User: The target is a polyisoprenoid-binding protein from Cytophagales.

Target sequence: MNRNLLKSWKLAQWILVFIASQATAQRYTPIDSVGAIRFTIKNFGVAVEGTLRGLQGEIFINEADPDKSYFHVQVNARTIDTGINLRNKHLKKEDYLSAETFPTIDFRSTKIVFAKNESHQVVGLLTLKGITKQISIAFTSTGKQPKVFSGGFTINRQQFKVGGNSLSMADEVRIELSVPVRKANE

Starting minibinder: EETRREREKEAMYDRLFDLASQALDEYGEAIRRRARGSASDEDVREAGDRYRRALGRLNKFVAEVG

The predicted pose of the binder on its target:
Amino acid sequence: MNRNLLKSWKLAQWILVFIASQATAQRYTPIDSVGAIRFTIKNFGVAVEGTLRGLQGEIFINEADPDKSYFHVQVNARTIDTGINLRNKHLKKEDYLSAETFPTIDFRSTKIVFAKNESHQVVGLLTLKGITKQISIAFTSTGKQPKVFSGGFTINRQQFKVGGNSLSMADEVRIELSVPVRKANE
Amino acid sequence: EETRREREKEAMYDRLFDLASQALDEYGEAIRRRARGSASDEDVREAGDRYRRALGRLNKFVAEVG
């Protein structure tokens, strides 16, 4: 019985499965880095910039079959950082982010459209302060090691009951995304 | 104690923030009343001065305690 022939047959099967997996789908894990999730809001007439950390999740990209592709990512509201510690604590209070009660800000895609001009679109459900709303995010991907998903969107904070009818705080929050990812096993 | 001092700083920040927000609301209302003819230029100036002072106290506190 030829063990070298049996090993060659198993190796060929392993190579074919491996090649097929890479050809049909790519799974990514987001890399939690400073500046990956940035937001801007005006308060007392001045732009306040901040970041969120604790980025986790799973990204599955199959451009040949967008219906199988998804983003499921989250950040930790407790990590909000505007550069001023007292403001960070204020923003985590119940009237604002309520970060102790709702520590997870979650996005889960429902539809992805890959465009030939590389201006892709993802529609999904954003859960913030326990309130879920549909949003649409335009995004691009660049680079290879690491690949970076970049995009942006805006929200109206009052739809998530963040800060109520404050006259000092603008309603619009602008979010900028620049999320490096690493390949994960299929 | 350090935890009590931290909570006192947080409470003071919250109070100064609320006072600045209230002064801004009053300034906006003075402007609207002038547009309706029910407040003077001096009323608007005085409300604006109160707002600037309240915001200044907040900003000064933040600069002092970081």
């Amino acid at each position: 019985m030829n063990r070298n022939l049996l090993k060659s047959w198993k190796l060929a099967q392993w190579i074919l499965v491996f090649i097929a997996s890479q050809a049909t789908a790519q799974r990514y894990t987001p890399i939690d880095s400073v500046g990956a999730i940035r937001f801007t809001i005006k308060n007392f007439g001045v732009a306040v910039e901040g970041t969120l950390r604790g980025l986790q999740g799973e990204i599955f990209i199959n451009e040949a079959d967008p219906d199988k592709s998804y983003f499921h990512v989250q950040v930790n509201a407790r990590t909000i950082d505007t550069g001023i510690n007292l403001r960070n604590k204020h923003l985590k209070k119940e009237d604002y982010l309520s970060a102790e009660t709702f520590p997870t800000i979650d996005f889960r895609s429902t539809k992805i459209v890959f465009a030939k001009n590389e201006s892709h679109q993802v529609v999904g459900l954003l859960t913030l302060k326990g309130i879920t709303k549909q949003i649409s995010i335009a995004f691009t991907s660049t680079g290879k090691q690491p690949k970076v998903f970049s995009g942006g969107f805006t929200i109206n904070r009052q739809q998530f009951k963040v800060g109520g009818n404050s006259l000092s705080m603008a309603d619009e929050v602008r979010i900028e995304l620049s999320v490096p990812v690493r390949k994960a096993n299929e | 104690e350090e935890t009590r001092r931290e909570r006192e700083k947080e409470a003071m920040y919250d109070r100064l923030f609320d006072l600045a927000s209230q002064a801004l609301d009053e300034y906006g209302e003075a402007i609207r009343r002038r547009a309706r003819g029910s407040a003077s230029d001096e009323d608007v100036r005085e409300a604006g001065d109160r707002y600037r002072r309240a915001l200044g106290r907040l900003n000064k506190f933040v600069a002092e305690v970081g």

Expert: Every structure and every verdict on binding here comes from prediction, not measurement.

User: Does changing the binder's Phe17 to Tyr impair predicted binding?

Expert: No, it greatly improves it, and this mutant becomes the running best. Phe17, on the first helix, lies against the target's Phe44 and His90. Tyrosine keeps those contacts and also reaches target Asn43, forming a hydrogen bond. Further along, binder Ser21 gains hydrogen bonds to target Ser166 and Ser168, and binder Asp25 to the backbone of target Leu167. The site seems to suit an aromatic ring with a polar tip.

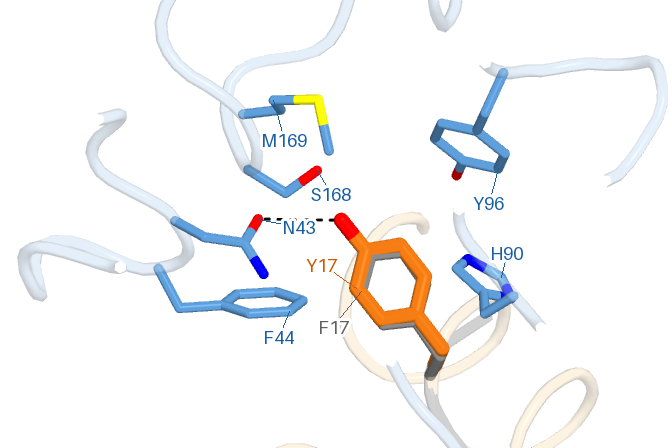
Phe17 to Tyr near target Asn43, Phe44 and His90, with the old side chain gray, the new one orange and target residues blue. The close-ups each come from a single predicted structure, whose polar contacts are dashed; the text counts only contacts that most of the models share.

User: True or false: Ser21 to Asp with Asp25 to Glu strengthens binding.

Expert: False; predicted binding is essentially unchanged, so the running best stays. Asp21 still hydrogen-bonds to the target's Ser166 and Ser168, but leaves Phe44. The longer Glu25 gives up the bond to the target's Leu167 backbone and only grazes that residue. This loop appears to tolerate some variation in its partners.

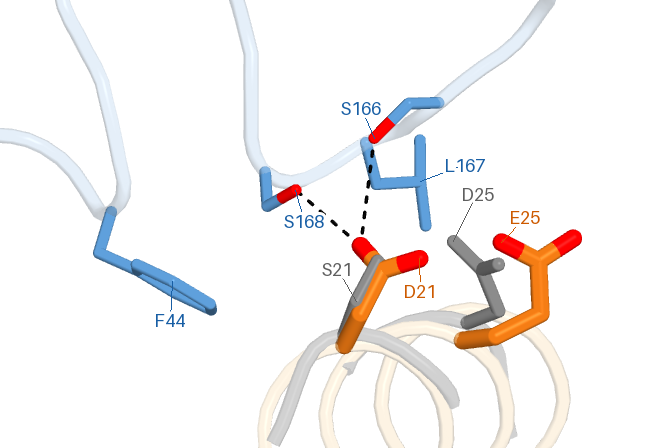
Ser21 to Asp and Asp25 to Glu beside target Phe44, Ser166, Leu167 and Ser168.

User: Does the mutant with Tyr13 to Lys and Val65 to Phe bind less well than the running best?

Expert: Yes, less well in the model, and it docks differently. Tyr13, on the first helix, rests against the target's helical Leu86, Arg87 and His90. Lys13 instead touches target Ile84 and hydrogen-bonds to the Gly83 backbone. On the second helix, Val65 brushes target Leu86, whereas Phe65 finds no lasting partner. Losing the tyrosine ring may unseat the binder, though either substitution could contribute.

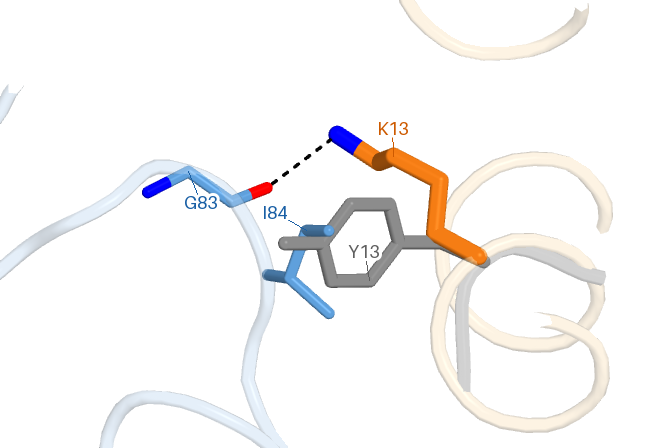
Tyr13 to Lys near target Gly83 and Ile84, with the old binder laid onto the new pose.

User: Is binding preserved, improved or reduced following Glu10 to Tyr and Tyr13 to Glu?

Expert: Sharply reduced, by prediction, with no reliable docking arrangement. The mutant removes Glu10's salt bridge to target Lys89 along with the ring at 13. A tyrosine roughly one helical turn earlier does not make up for these losses.

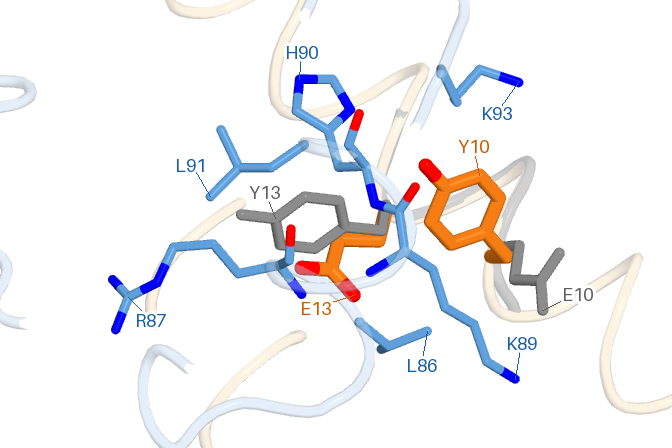
Glu10 to Tyr and Tyr13 to Glu, laid onto the earlier pose near target Leu86, Arg87, Lys89 and His90.

User: Would you expect Leu55 to Arg to help the binder engage the target?

Expert: No, it should hinder engagement. Leu55, on the second helix, is among the nonpolar side chains surrounding target Phe44. Arginine still touches that residue and even hydrogen-bonds to its backbone, while binder Asp25 gains contact with target Ser166. The likely cost is a charged group in a greasy pocket, which the new bond does not repay.

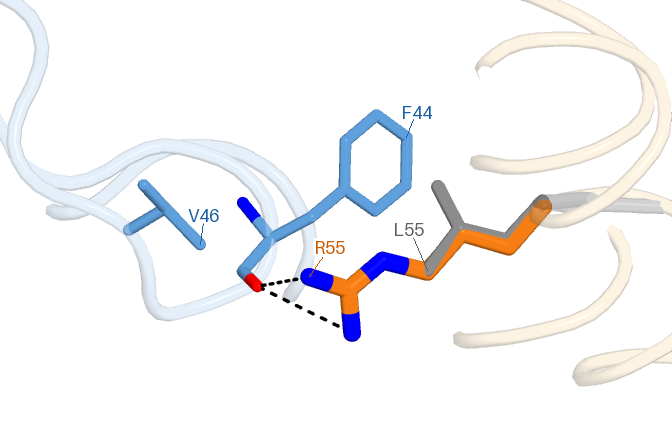
Leu55 to Arg beside target Phe44 and Val46.

User: Do Glu6 to Asp, Tyr13 to Arg and Asp14 to Ser together impair binding?

Expert: Yes, predicted binding is severely impaired, and the binder cannot be placed with confidence. Glu6 only skims target Lys89, but Asp14 hydrogen-bonds to target His90 and forms a salt bridge with Lys93. Serine cannot supply that charge, and arginine at 13 brings a positive group toward an already basic target helix. Both are plausible causes.

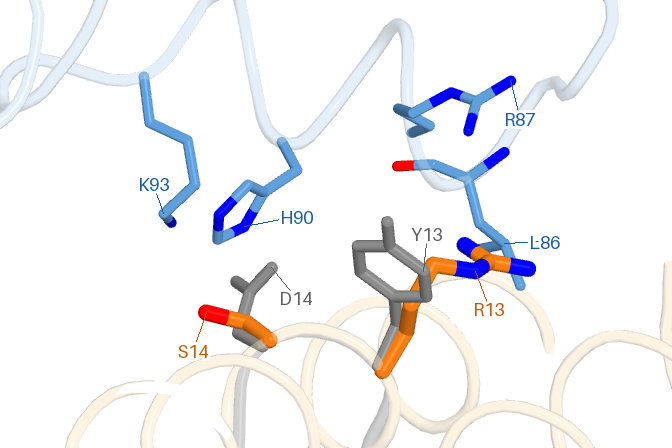
Tyr13 to Arg and Asp14 to Ser, laid onto the earlier pose near target Leu86, Arg87, His90 and Lys93.

User: True or false: combining Glu10 to Lys, Tyr13 to Leu and Leu55 to Val strengthens binding.

Expert: False; modelled binding gets much weaker, and no dependable complex emerges. Lysine would face target Lys89 with a like charge, leucine lacks the broad ring that covers target Leu86, Arg87 and His90, and valine has less reach toward target Phe44. Their shares of the loss cannot be separated.

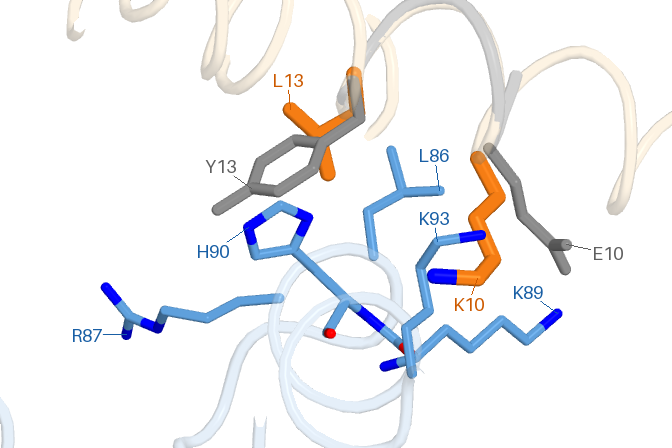
Glu10 to Lys and Tyr13 to Leu, laid onto the earlier pose near target Leu86, Arg87, Lys89 and His90.

User: Does the mutant with Glu1 to Val, Lys9 to Asn and Glu26 to Ala bind less well than the running best?

Expert: No, it is predicted to bind better and becomes the running best. Positions 1 and 26 have no consistent contact with the target before or after, and Asn9, like Lys9, just grazes target Leu86. Binder Phe61 now settles against Leu86, but the contacts at the substituted positions do not explain the gain.

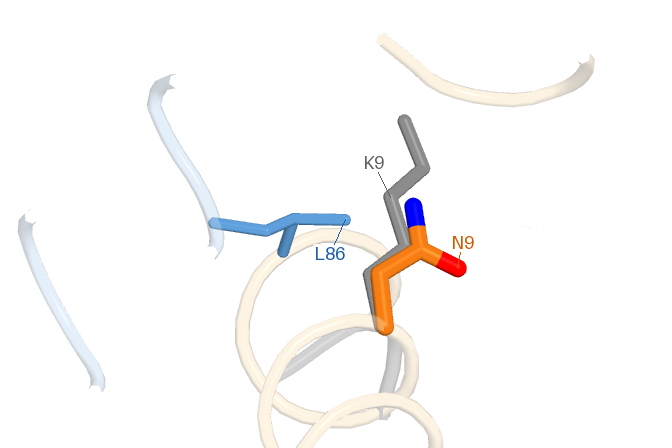
Lys9 to Asn beside target Leu86.

User: Is binding preserved, improved or reduced following Tyr13 to Trp?

Expert: Greatly reduced in the prediction, which yields no trustworthy placement. This substitution isolates position 13, and shows that being aromatic is not enough there. Tyrosine's size, shape or hydroxyl probably suits the surface formed by target Leu86, Arg87 and His90 in a way the larger indole cannot match.

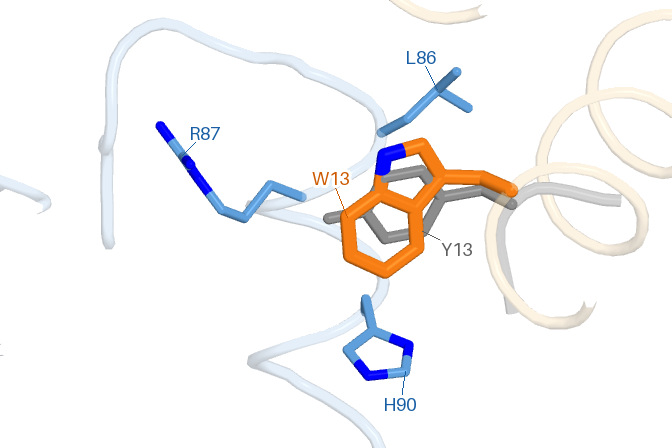
Tyr13 to Trp beside target Leu86, Arg87 and His90.

User: Would you expect Tyr17 to Leu to help engagement?

Expert: No, it should hinder it considerably. Leucine still touches the target's Phe44 and His90 but loses Asn43. The hydrogen bonds from binder Ser21 to target Ser166 and from binder Asp25 to the target's Leu167 backbone also disappear. As with the original phenylalanine, nonpolar contact alone seems a poor replacement for tyrosine's reach and hydroxyl.

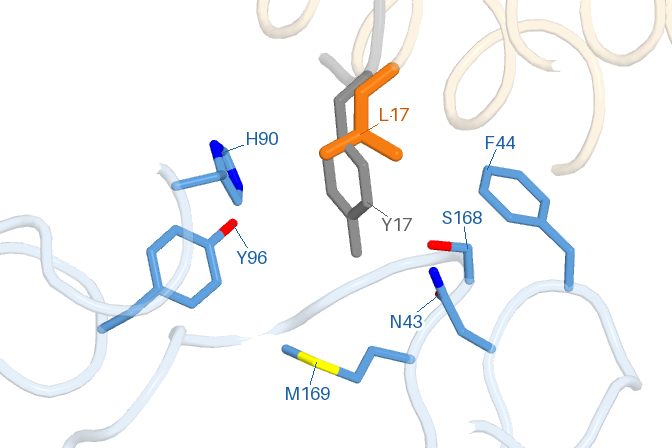
Tyr17 to Leu near target Asn43, Phe44 and His90.

User: Do Asp25 to Glu, Tyr51 to His and Leu58 to Gln impair binding?

Expert: Yes, heavily, according to the model, which finds no convincing way to dock the mutant. Tyr51 and Leu58 flank target Phe44 from the second helix, and both replacements make its surroundings more polar. They are the likelier causes, since Glu25 is tolerated in the earlier mutant with Asp21.

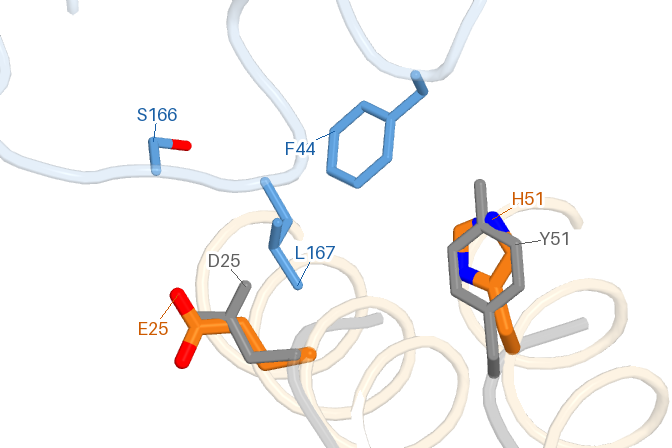
Asp25 to Glu and Tyr51 to His near target Phe44, Ser166 and Leu167.

User: True or false: Asp14 to Glu, Tyr51 to Phe and Leu55 to Met together strengthen binding.

Expert: False; computed binding is far weaker. Glu14 keeps its links to target His90 and Lys93, and Phe51 and Met55 still touch target Phe44. Elsewhere, binder Tyr17 loses its packing against target Asn43 and gains a hydrogen bond to Ser168, while binder Ser21 loses its bonds to target Ser166 and Ser168. Conservative substitutions may thus add up to a poorer fit across the interface.

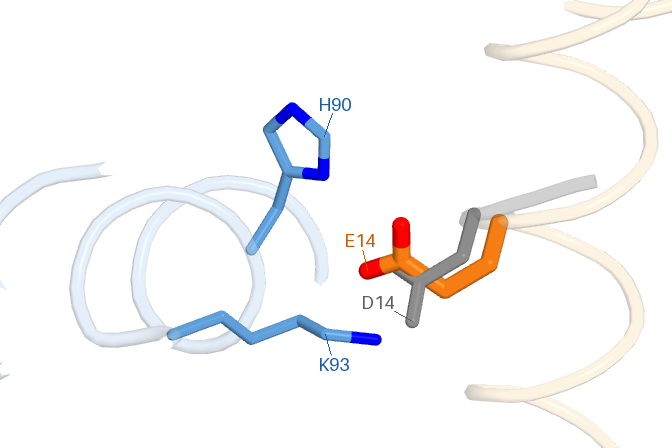
Asp14 to Glu beside target His90 and Lys93.

User: Does the mutant with Glu10 to Gln and Ser21 to Ala bind less well than the running best?

Expert: No, its predicted binding is better, making it the running best. Gln10 gives up the salt bridge to target Lys89 but still touches it, and now lies against target Leu86 and hydrogen-bonds to its backbone; an amide can donate such a bond where a carboxylate cannot. Binder Glu2 takes over the salt bridge, while Phe61 leaves Leu86. Ala21 trades hydrogen bonds to target Ser166 and Ser168 for nonpolar contact with Phe44. Either substitution, or both, could supply the gain.

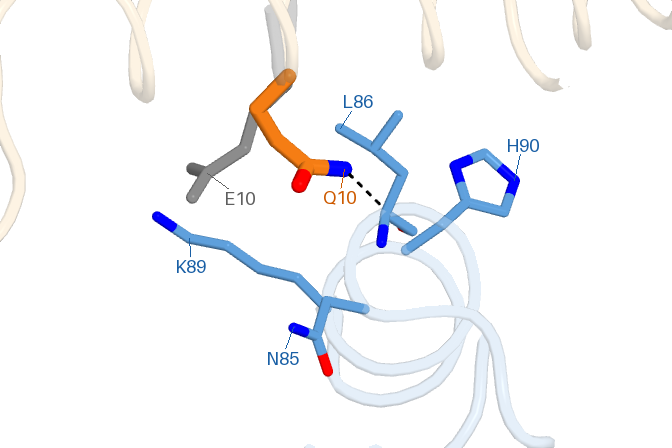
Glu10 to Gln near target Asn85, Leu86, Lys89 and His90.

User: Is binding preserved, improved or reduced following Tyr17 to Thr and Asp25 to His?

Expert: Reduced, the model suggests. Threonine keeps contact with target Phe44 but no longer reaches Asn43 or His90, so its hydroxyl is presumably on too short a side chain. His25 leans on target Leu167 without Asp25's hydrogen bonds to that backbone and to Ser166.

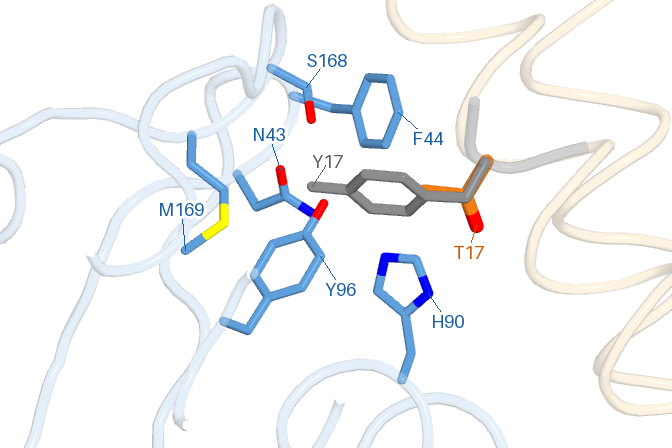
Tyr17 to Thr near target Asn43, Phe44 and His90.

User: Would you expect Tyr17 to Phe, Ala21 to Leu and Leu55 to Phe to help engagement?

Expert: No, they should hinder it badly, and the binder's placement becomes uncertain. Phe17 lacks the hydroxyl for target Asn43, but the starting design docks with that residue. The added bulk at 21 and 55 may therefore also crowd target Phe44.

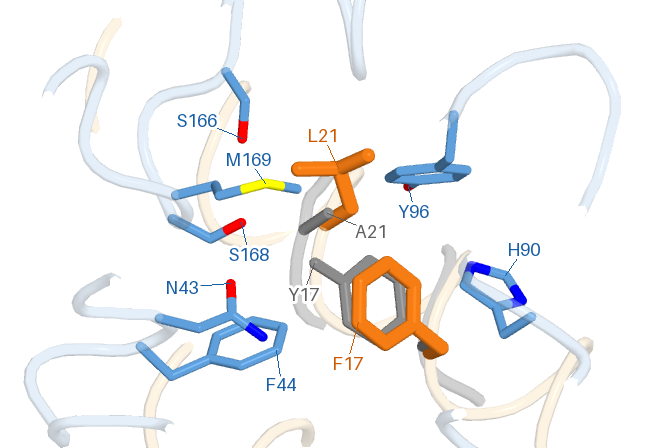
Tyr17 to Phe and Ala21 to Leu near target Asn43, Phe44, His90 and Ser168.

User: Which design is best overall, and what does this target want?

Expert: The best carries Glu1 to Val, Lys9 to Asn, Glu10 to Gln, Phe17 to Tyr, Ser21 to Ala and Glu26 to Ala. It is predicted to bind far better than the start, with a confidently modelled interface.

Final sequence: VETRRERENQAMYDRLYDLAAQALDAYGEAIRRRARGSASDEDVREAGDRYRRALGRLNKFVAEVG

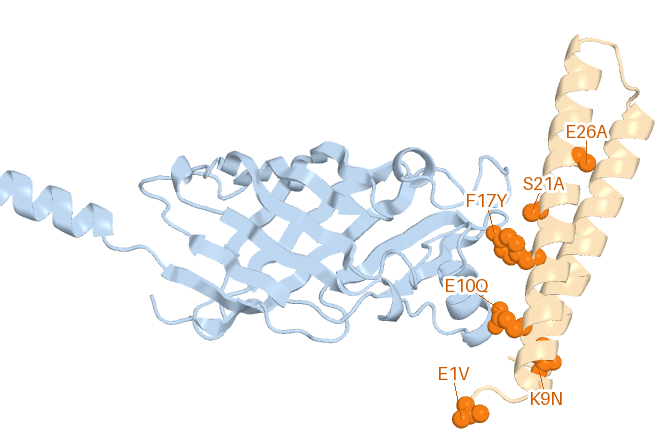
The whole final complex, with the target pale blue, the binder pale orange and side chains that differ from the start as orange spheres.

The predictions favor a snug, largely nonpolar pocket for target Phe44, built from binder Tyr17, Ala20, Ala21, Leu24, Tyr51, Leu55 and Leu58. They favor tyrosine at 17, whose tip hydrogen-bonds to target Asn43, and at 13, against target Leu86, Arg87 and His90.

Around these, the best design uses Asp14 for target His90 and Lys93, Gln10 for the Leu86 backbone, Glu2 for Lys89, Asp25 for Ser166 and Leu167, and Val62 for Ile84, though none is tested alone.

The predictions argue against replacing the tyrosine at 13 or 17, even with another aromatic, and against arginine at 55. More tentatively, since these come from combined substitutions, they discourage polar residues at 51 and 58, extra bulk around target Phe44, and positive charges facing the target's basic helix.